Researcher: The target is a STAS domain-containing protein from Pseudomonas.

Target sequence: MAALYLVGVQVTLPPSILTEEFPVKLSAFNELTREIRGAGIEIKHLVFLDNKIFIDQSSVELFTRRFGHELRRMRSSSRGRFTCHTATVRGVDVAWYSLVKEQDHE

Starting minibinder sequence: SREARERRTVRTVLAVVAEVEDQEVLDFAAWMLKKLFSRRTVRAIVRRLRRAEPRLSPRAARNLRELIARLQ

Modeller: All the structures and binding outcomes here are computed predictions, not measurements.

Researcher: Should I expect V16L/E19I to leave binding intact, or alter it?

Modeller: Alter it, for the worse, the prediction says. Binder V16 rests against target F22 and P23, while binder E19 meets target L26 and S27 and makes a backbone hydrogen bond to N30. The mutant cannot be placed reliably, and neither change can be blamed alone.

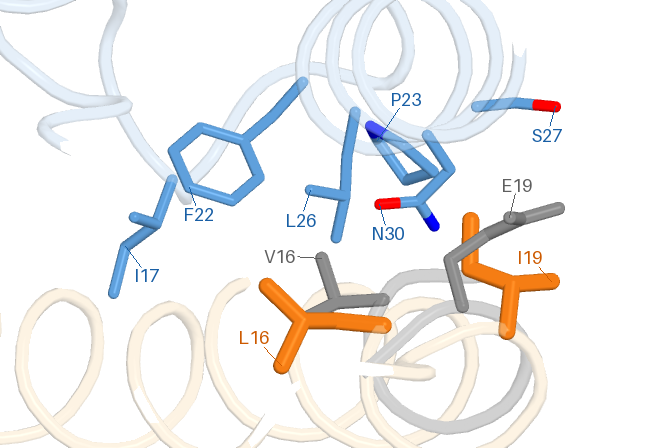
V16L/E19I near target I17, F22, P23, L26, S27 and N30, with old side chains gray, new ones orange and target residues blue. Each close-up shows one of several predicted models, with close polar atoms joined by dashes; some don't hold up in repeat predictions, and the text doesn't count them.

Researcher: Is it true that D22Q would leave binding unaffected?

Modeller: No, predicted binding rises sharply. In this binder loop, aspartate only grazes target L46, whereas glutamine hydrogen-bonds to target N30. The longer, neutral amide probably suits that partner better. Binder T12 loses contact with target I17, but D22Q becomes the reference.

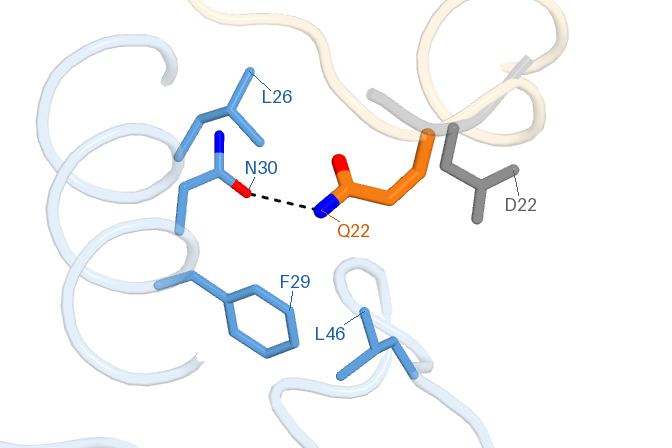
D22Q with target L26, F29, N30 and L46.

Researcher: If we introduce E19W/V20F, should the binder improve?

Modeller: No, expect a steep decline. In the reference, binder E19 hydrogen-bonds to target S27 as well as N30, and binder V20, in the adjoining loop, just brushes target L26. Two bulky rings may crowd this spot, though there is no trustworthy pose to confirm it.

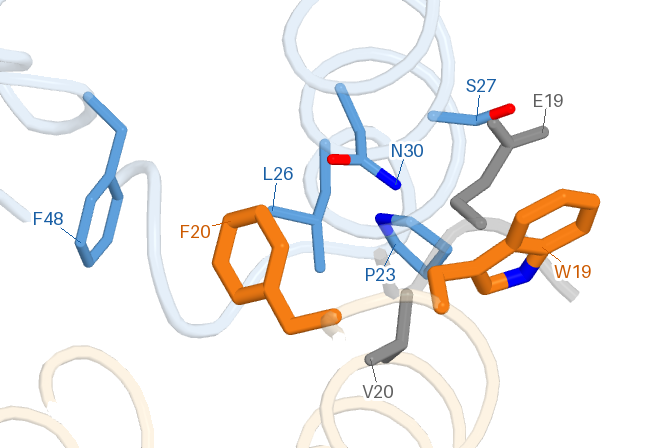
E19W/V20F with target P23, L26, S27, N30 and F48.

Researcher: Is E24F an improvement over the reference?

Modeller: No, it is predicted to be a long step backward. Binder E24, in helix 2, only skims target residues L46 to L49, and the mutant's placement is uncertain. Such faint contacts don't explain the loss.

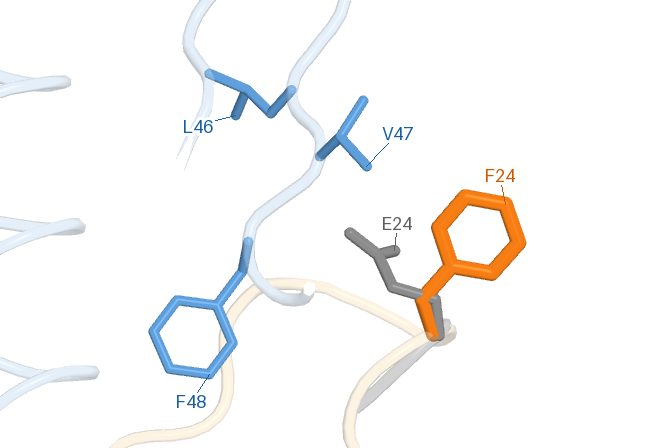
E24F laid onto the reference pose, beside target L46, V47 and F48.

Researcher: Does V25W/F37V gain affinity?

Modeller: No, it greatly reduces predicted affinity. Binder V25, in helix 2, nestles among target F22, L26 and F48, and binder loop residue F37 covers target L18. Tryptophan may be too large for the first site and valine too short for the second, but no dependable pose emerges and the effects aren't separated.

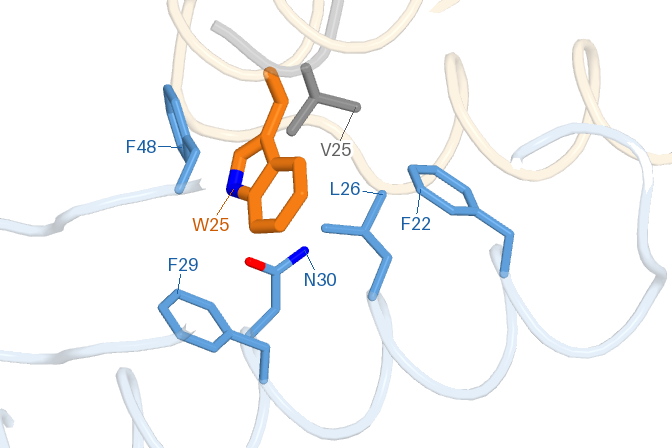
V25W with target F22, L26, F29, N30 and F48.

Researcher: With E24L, would you call the binder stronger or weaker?

Modeller: Much weaker, as modelled, with no settled pose. Leucine fares like phenylalanine, which suggests that the binder's glutamate supplies something hydrophobic side chains lack, despite its slight contact in this reference.

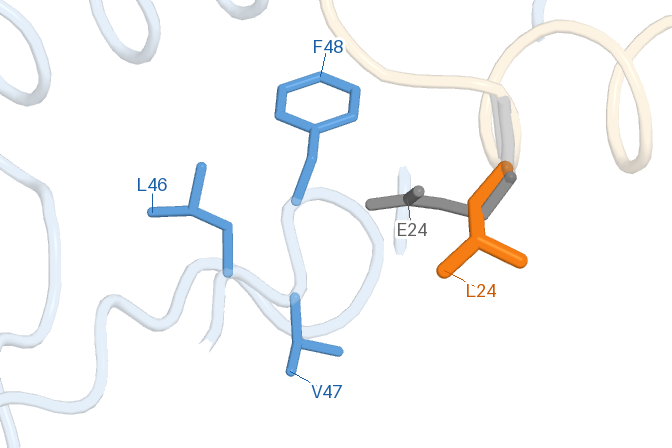
E24L laid onto the reference pose, beside target L46, V47 and F48.

Researcher: Should I expect N63K to leave binding intact, or shift it?

Modeller: Expect it to stay intact. Binder position 63 lies in helix 4, where neither asparagine nor lysine keeps any contact with the target. The change is not kept.

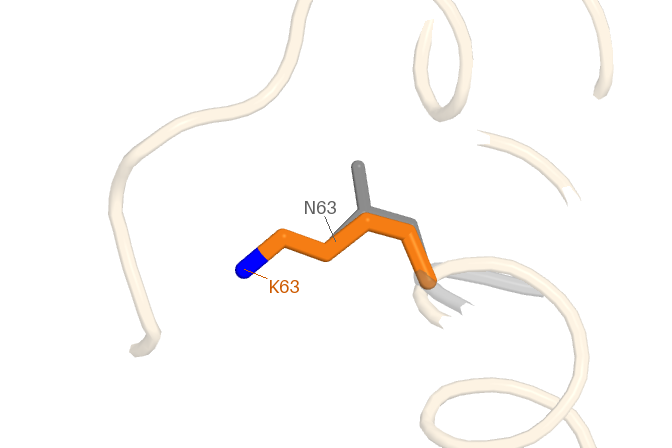
N63K, with no target residue close enough to draw.

Researcher: Is it true that R5D/L36T would leave binding unaffected?

Modeller: No, computed binding rises, and both changes enter the reference. In binder helix 1, R5 grazes target L18, while aspartate there makes no lasting contact. In helix 2, threonine lies against target L18, as leucine does before it. These contacts don't explain the gain or show which change supplies it.

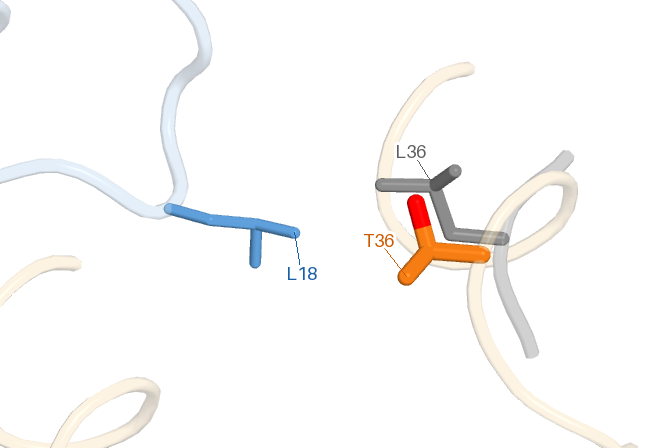
L36T with target L18.

Researcher: If we introduce V16Y/E21Q, should we expect improvement?

Modeller: No, expect a large decline. Binder V16 now fits against target I17, F22 and P23, and binder loop residue E21 forms a salt bridge with target R34. Tyrosine may overfill the hydrophobic site, and glutamine removes the charge, but without a reliable pose the cause stays uncertain.

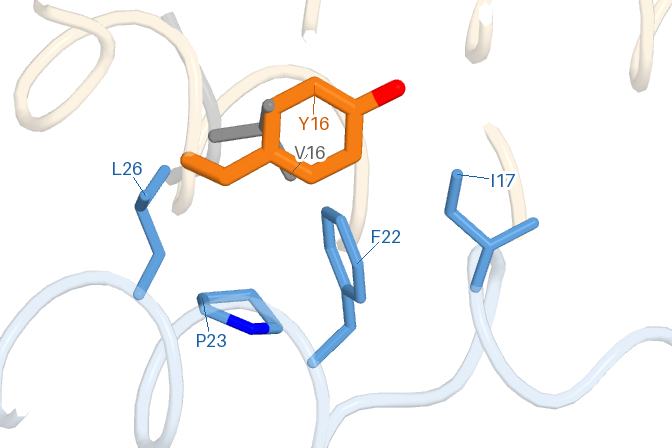
V16Y with target I17, F22, P23 and L26.

Researcher: Is Q22E/E24I an improvement over the reference?

Modeller: No, the prediction is a major setback, with no clear binding position. Binder Q22 hydrogen-bonds to target N30, and in this reference binder E24 hydrogen-bonds to the backbone of target F48 and L49. Isoleucine's side chain cannot make those backbone bonds, which may also explain the earlier losses at 24. Q22E's own effect is unresolved.

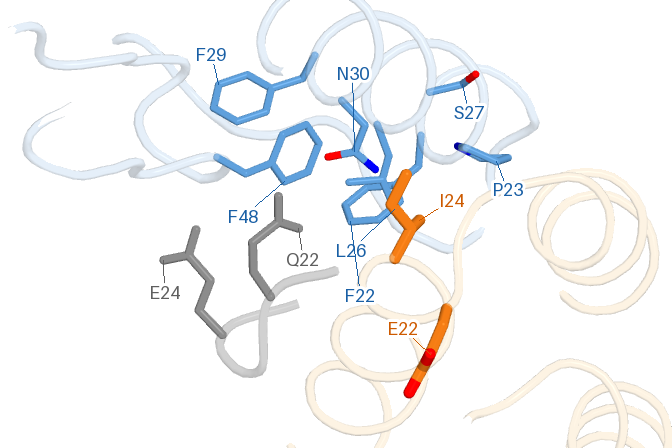
Q22E/E24I laid onto the reference pose, with target F22, P23, L26, S27, F29, N30 and F48.

Researcher: Is T12L a gain-of-affinity change?

Modeller: Yes, predicted affinity improves, and this mutant becomes the reference. In binder helix 1, threonine touches target P23, whereas leucine lies along the target loop at L18, T19 and E20. Its larger nonpolar surface probably covers that loop better. Binder F28 and L33 also gain contact with target I17, while binder V16 loses it.

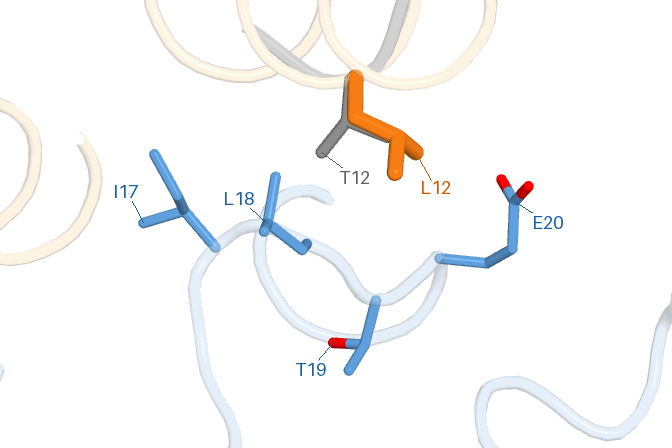
T12L, with the old binder laid onto the new pose, beside target I17, L18, T19 and E20.

Researcher: Would F28Y make a stronger or weaker binder?

Modeller: Neither; predicted binding is comparable. Binder F28, in helix 2, sits against target I17, F22 and L49. Tyrosine keeps those partners, reaches target P14 and hydrogen-bonds to the backbone of target P15. The cost of stripping water from its hydroxyl may cancel the benefit. The reference keeps phenylalanine.

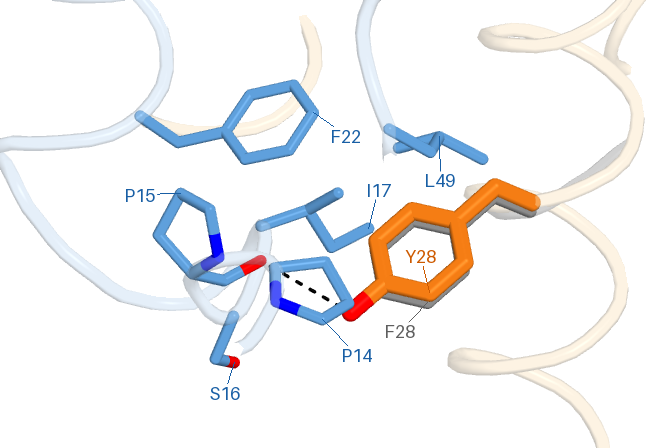
F28Y with target P14, P15, S16, I17, F22 and L49.

Researcher: Should I expect L12N to leave binding intact, or alter it?

Modeller: Expect it to worsen. Asparagine trades leucine's packing along the target loop for a hydrogen bond to the backbone of target L18. The salt bridge from binder R11 to target E20 disappears, as does the hydrogen bond from binder E19 to target S27. Target I17 regains binder V16 but loses binder F28. Nonpolar coverage seems worth more here than the new bond, so leucine stays.

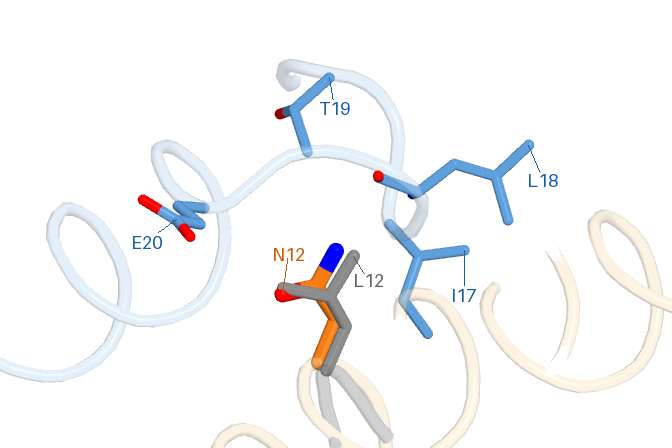
L12N with target I17, L18, T19 and E20.

Researcher: Is it true that D5R would leave binding unaffected?

Modeller: Yes, essentially unaffected in the prediction. Neither residue holds a contact with the target. Since restoring arginine makes little difference, L36T probably accounts for the earlier paired gain, although the binder now also carries T12L. The reference retains D5.

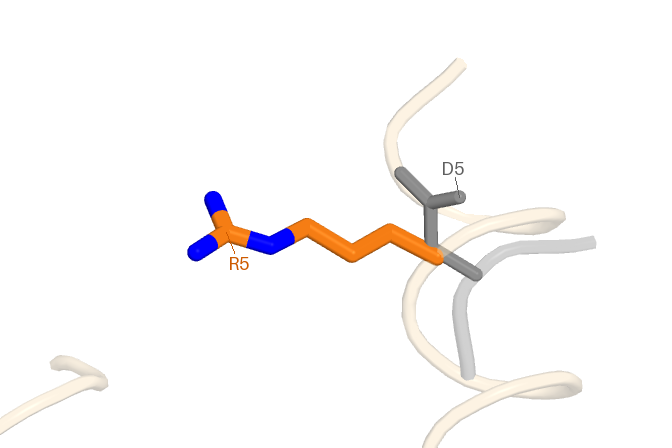
D5R, with no target residue close enough to draw.

Researcher: If we introduce E24F into this reference, should the binder improve?

Modeller: No, expect a severe decline. Phenylalanine still touches target L49, but glutamate's hydrogen bonds to the backbone of target F48 and L49 are gone, and binder V25 loses contact with target F48. Packing appears to be a poor substitute for those bonds.

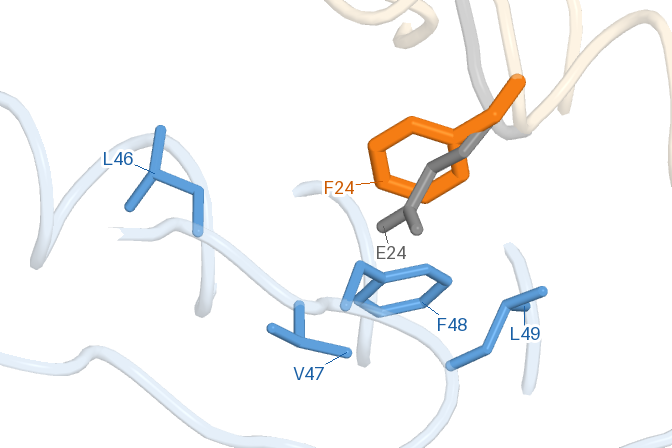
E24F with target L46, V47, F48 and L49.

Researcher: Is E21Q alone a gain-of-affinity change?

Modeller: No, it reduces modelled affinity. Glutamine still rests on target N30 but loses the salt bridge to target R34. The hydrogen bonds from binder E19 to target S27 and from binder Q22 to target N30 also vanish. With side-chain size nearly unchanged, the negative charge is probably what steadies this binder loop.

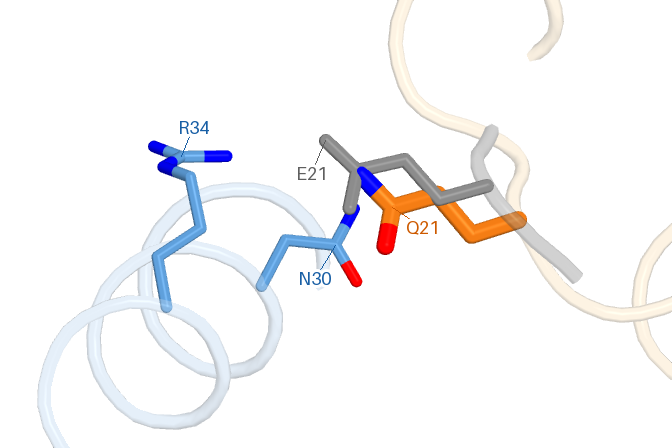
E21Q with target N30 and R34.

Researcher: With E24W, would you call the binder stronger or weaker?

Modeller: Far weaker, by prediction. Tryptophan leans on target F48 and L49 without glutamate's bonds to their backbone. Binder Q22 loses its bond to target N30, and binder V25 loses contact with target F22 and F48. Every replacement at 24 lacks the carboxylate, which points to hydrogen bonding as the likely requirement.

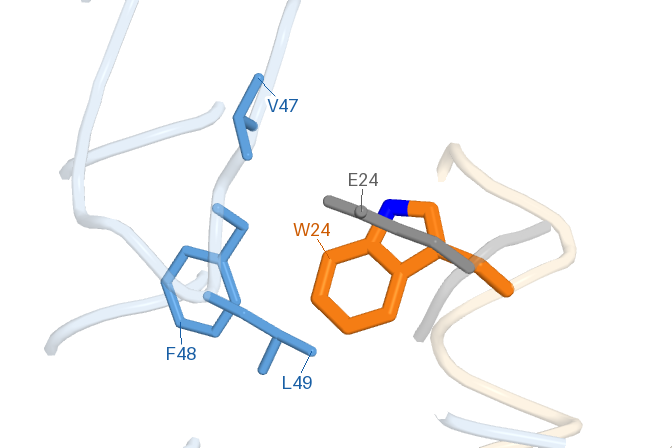
E24W with target V47, F48 and L49.

Researcher: Which design comes out best overall?

Modeller: The one carrying R5D/T12L/D22Q/L36T, which is predicted to bind far better than the start, with a confidently modelled interface.

Final sequence: SREADERRTVRLVLAVVAEVEQQEVLDFAAWMLKKTFSRRTVRAIVRRLRRAEPRLSPRAARNLRELIARLQ

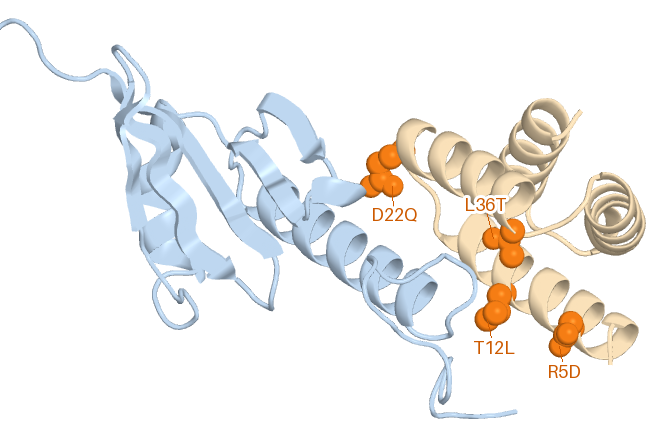
The whole final complex, with the target pale blue, the binder pale orange and side chains that differ from the start as orange spheres.

Researcher: What does this target want from a binder?

Modeller: The predictions favor a hydrophobic center with specific polar anchors. On the binder, leucine at 12 and phenylalanine at 37 cover target L18. Compact valines at 16 and 25 and an aromatic ring at 28 surround target F22, while binder M32 and L33 meet target I17. Threonine seems preferable to leucine at 36, for unclear reasons.

The favored anchors are binder E24 for the backbone of target F48 and L49, binder E21 for target R34, and binder Q22 for target N30. Binder E19 and R11 add links to target S27 and E20, respectively.

Above all, the predictions argue against hydrophobic replacements at binder position 24. They also disfavor neutralizing 21 or placing a small polar residue at 12. Extra bulk at 16, 20 or 25, a hydrophobic residue at 19 and a smaller one at 37 all look risky, though that evidence comes only from paired changes.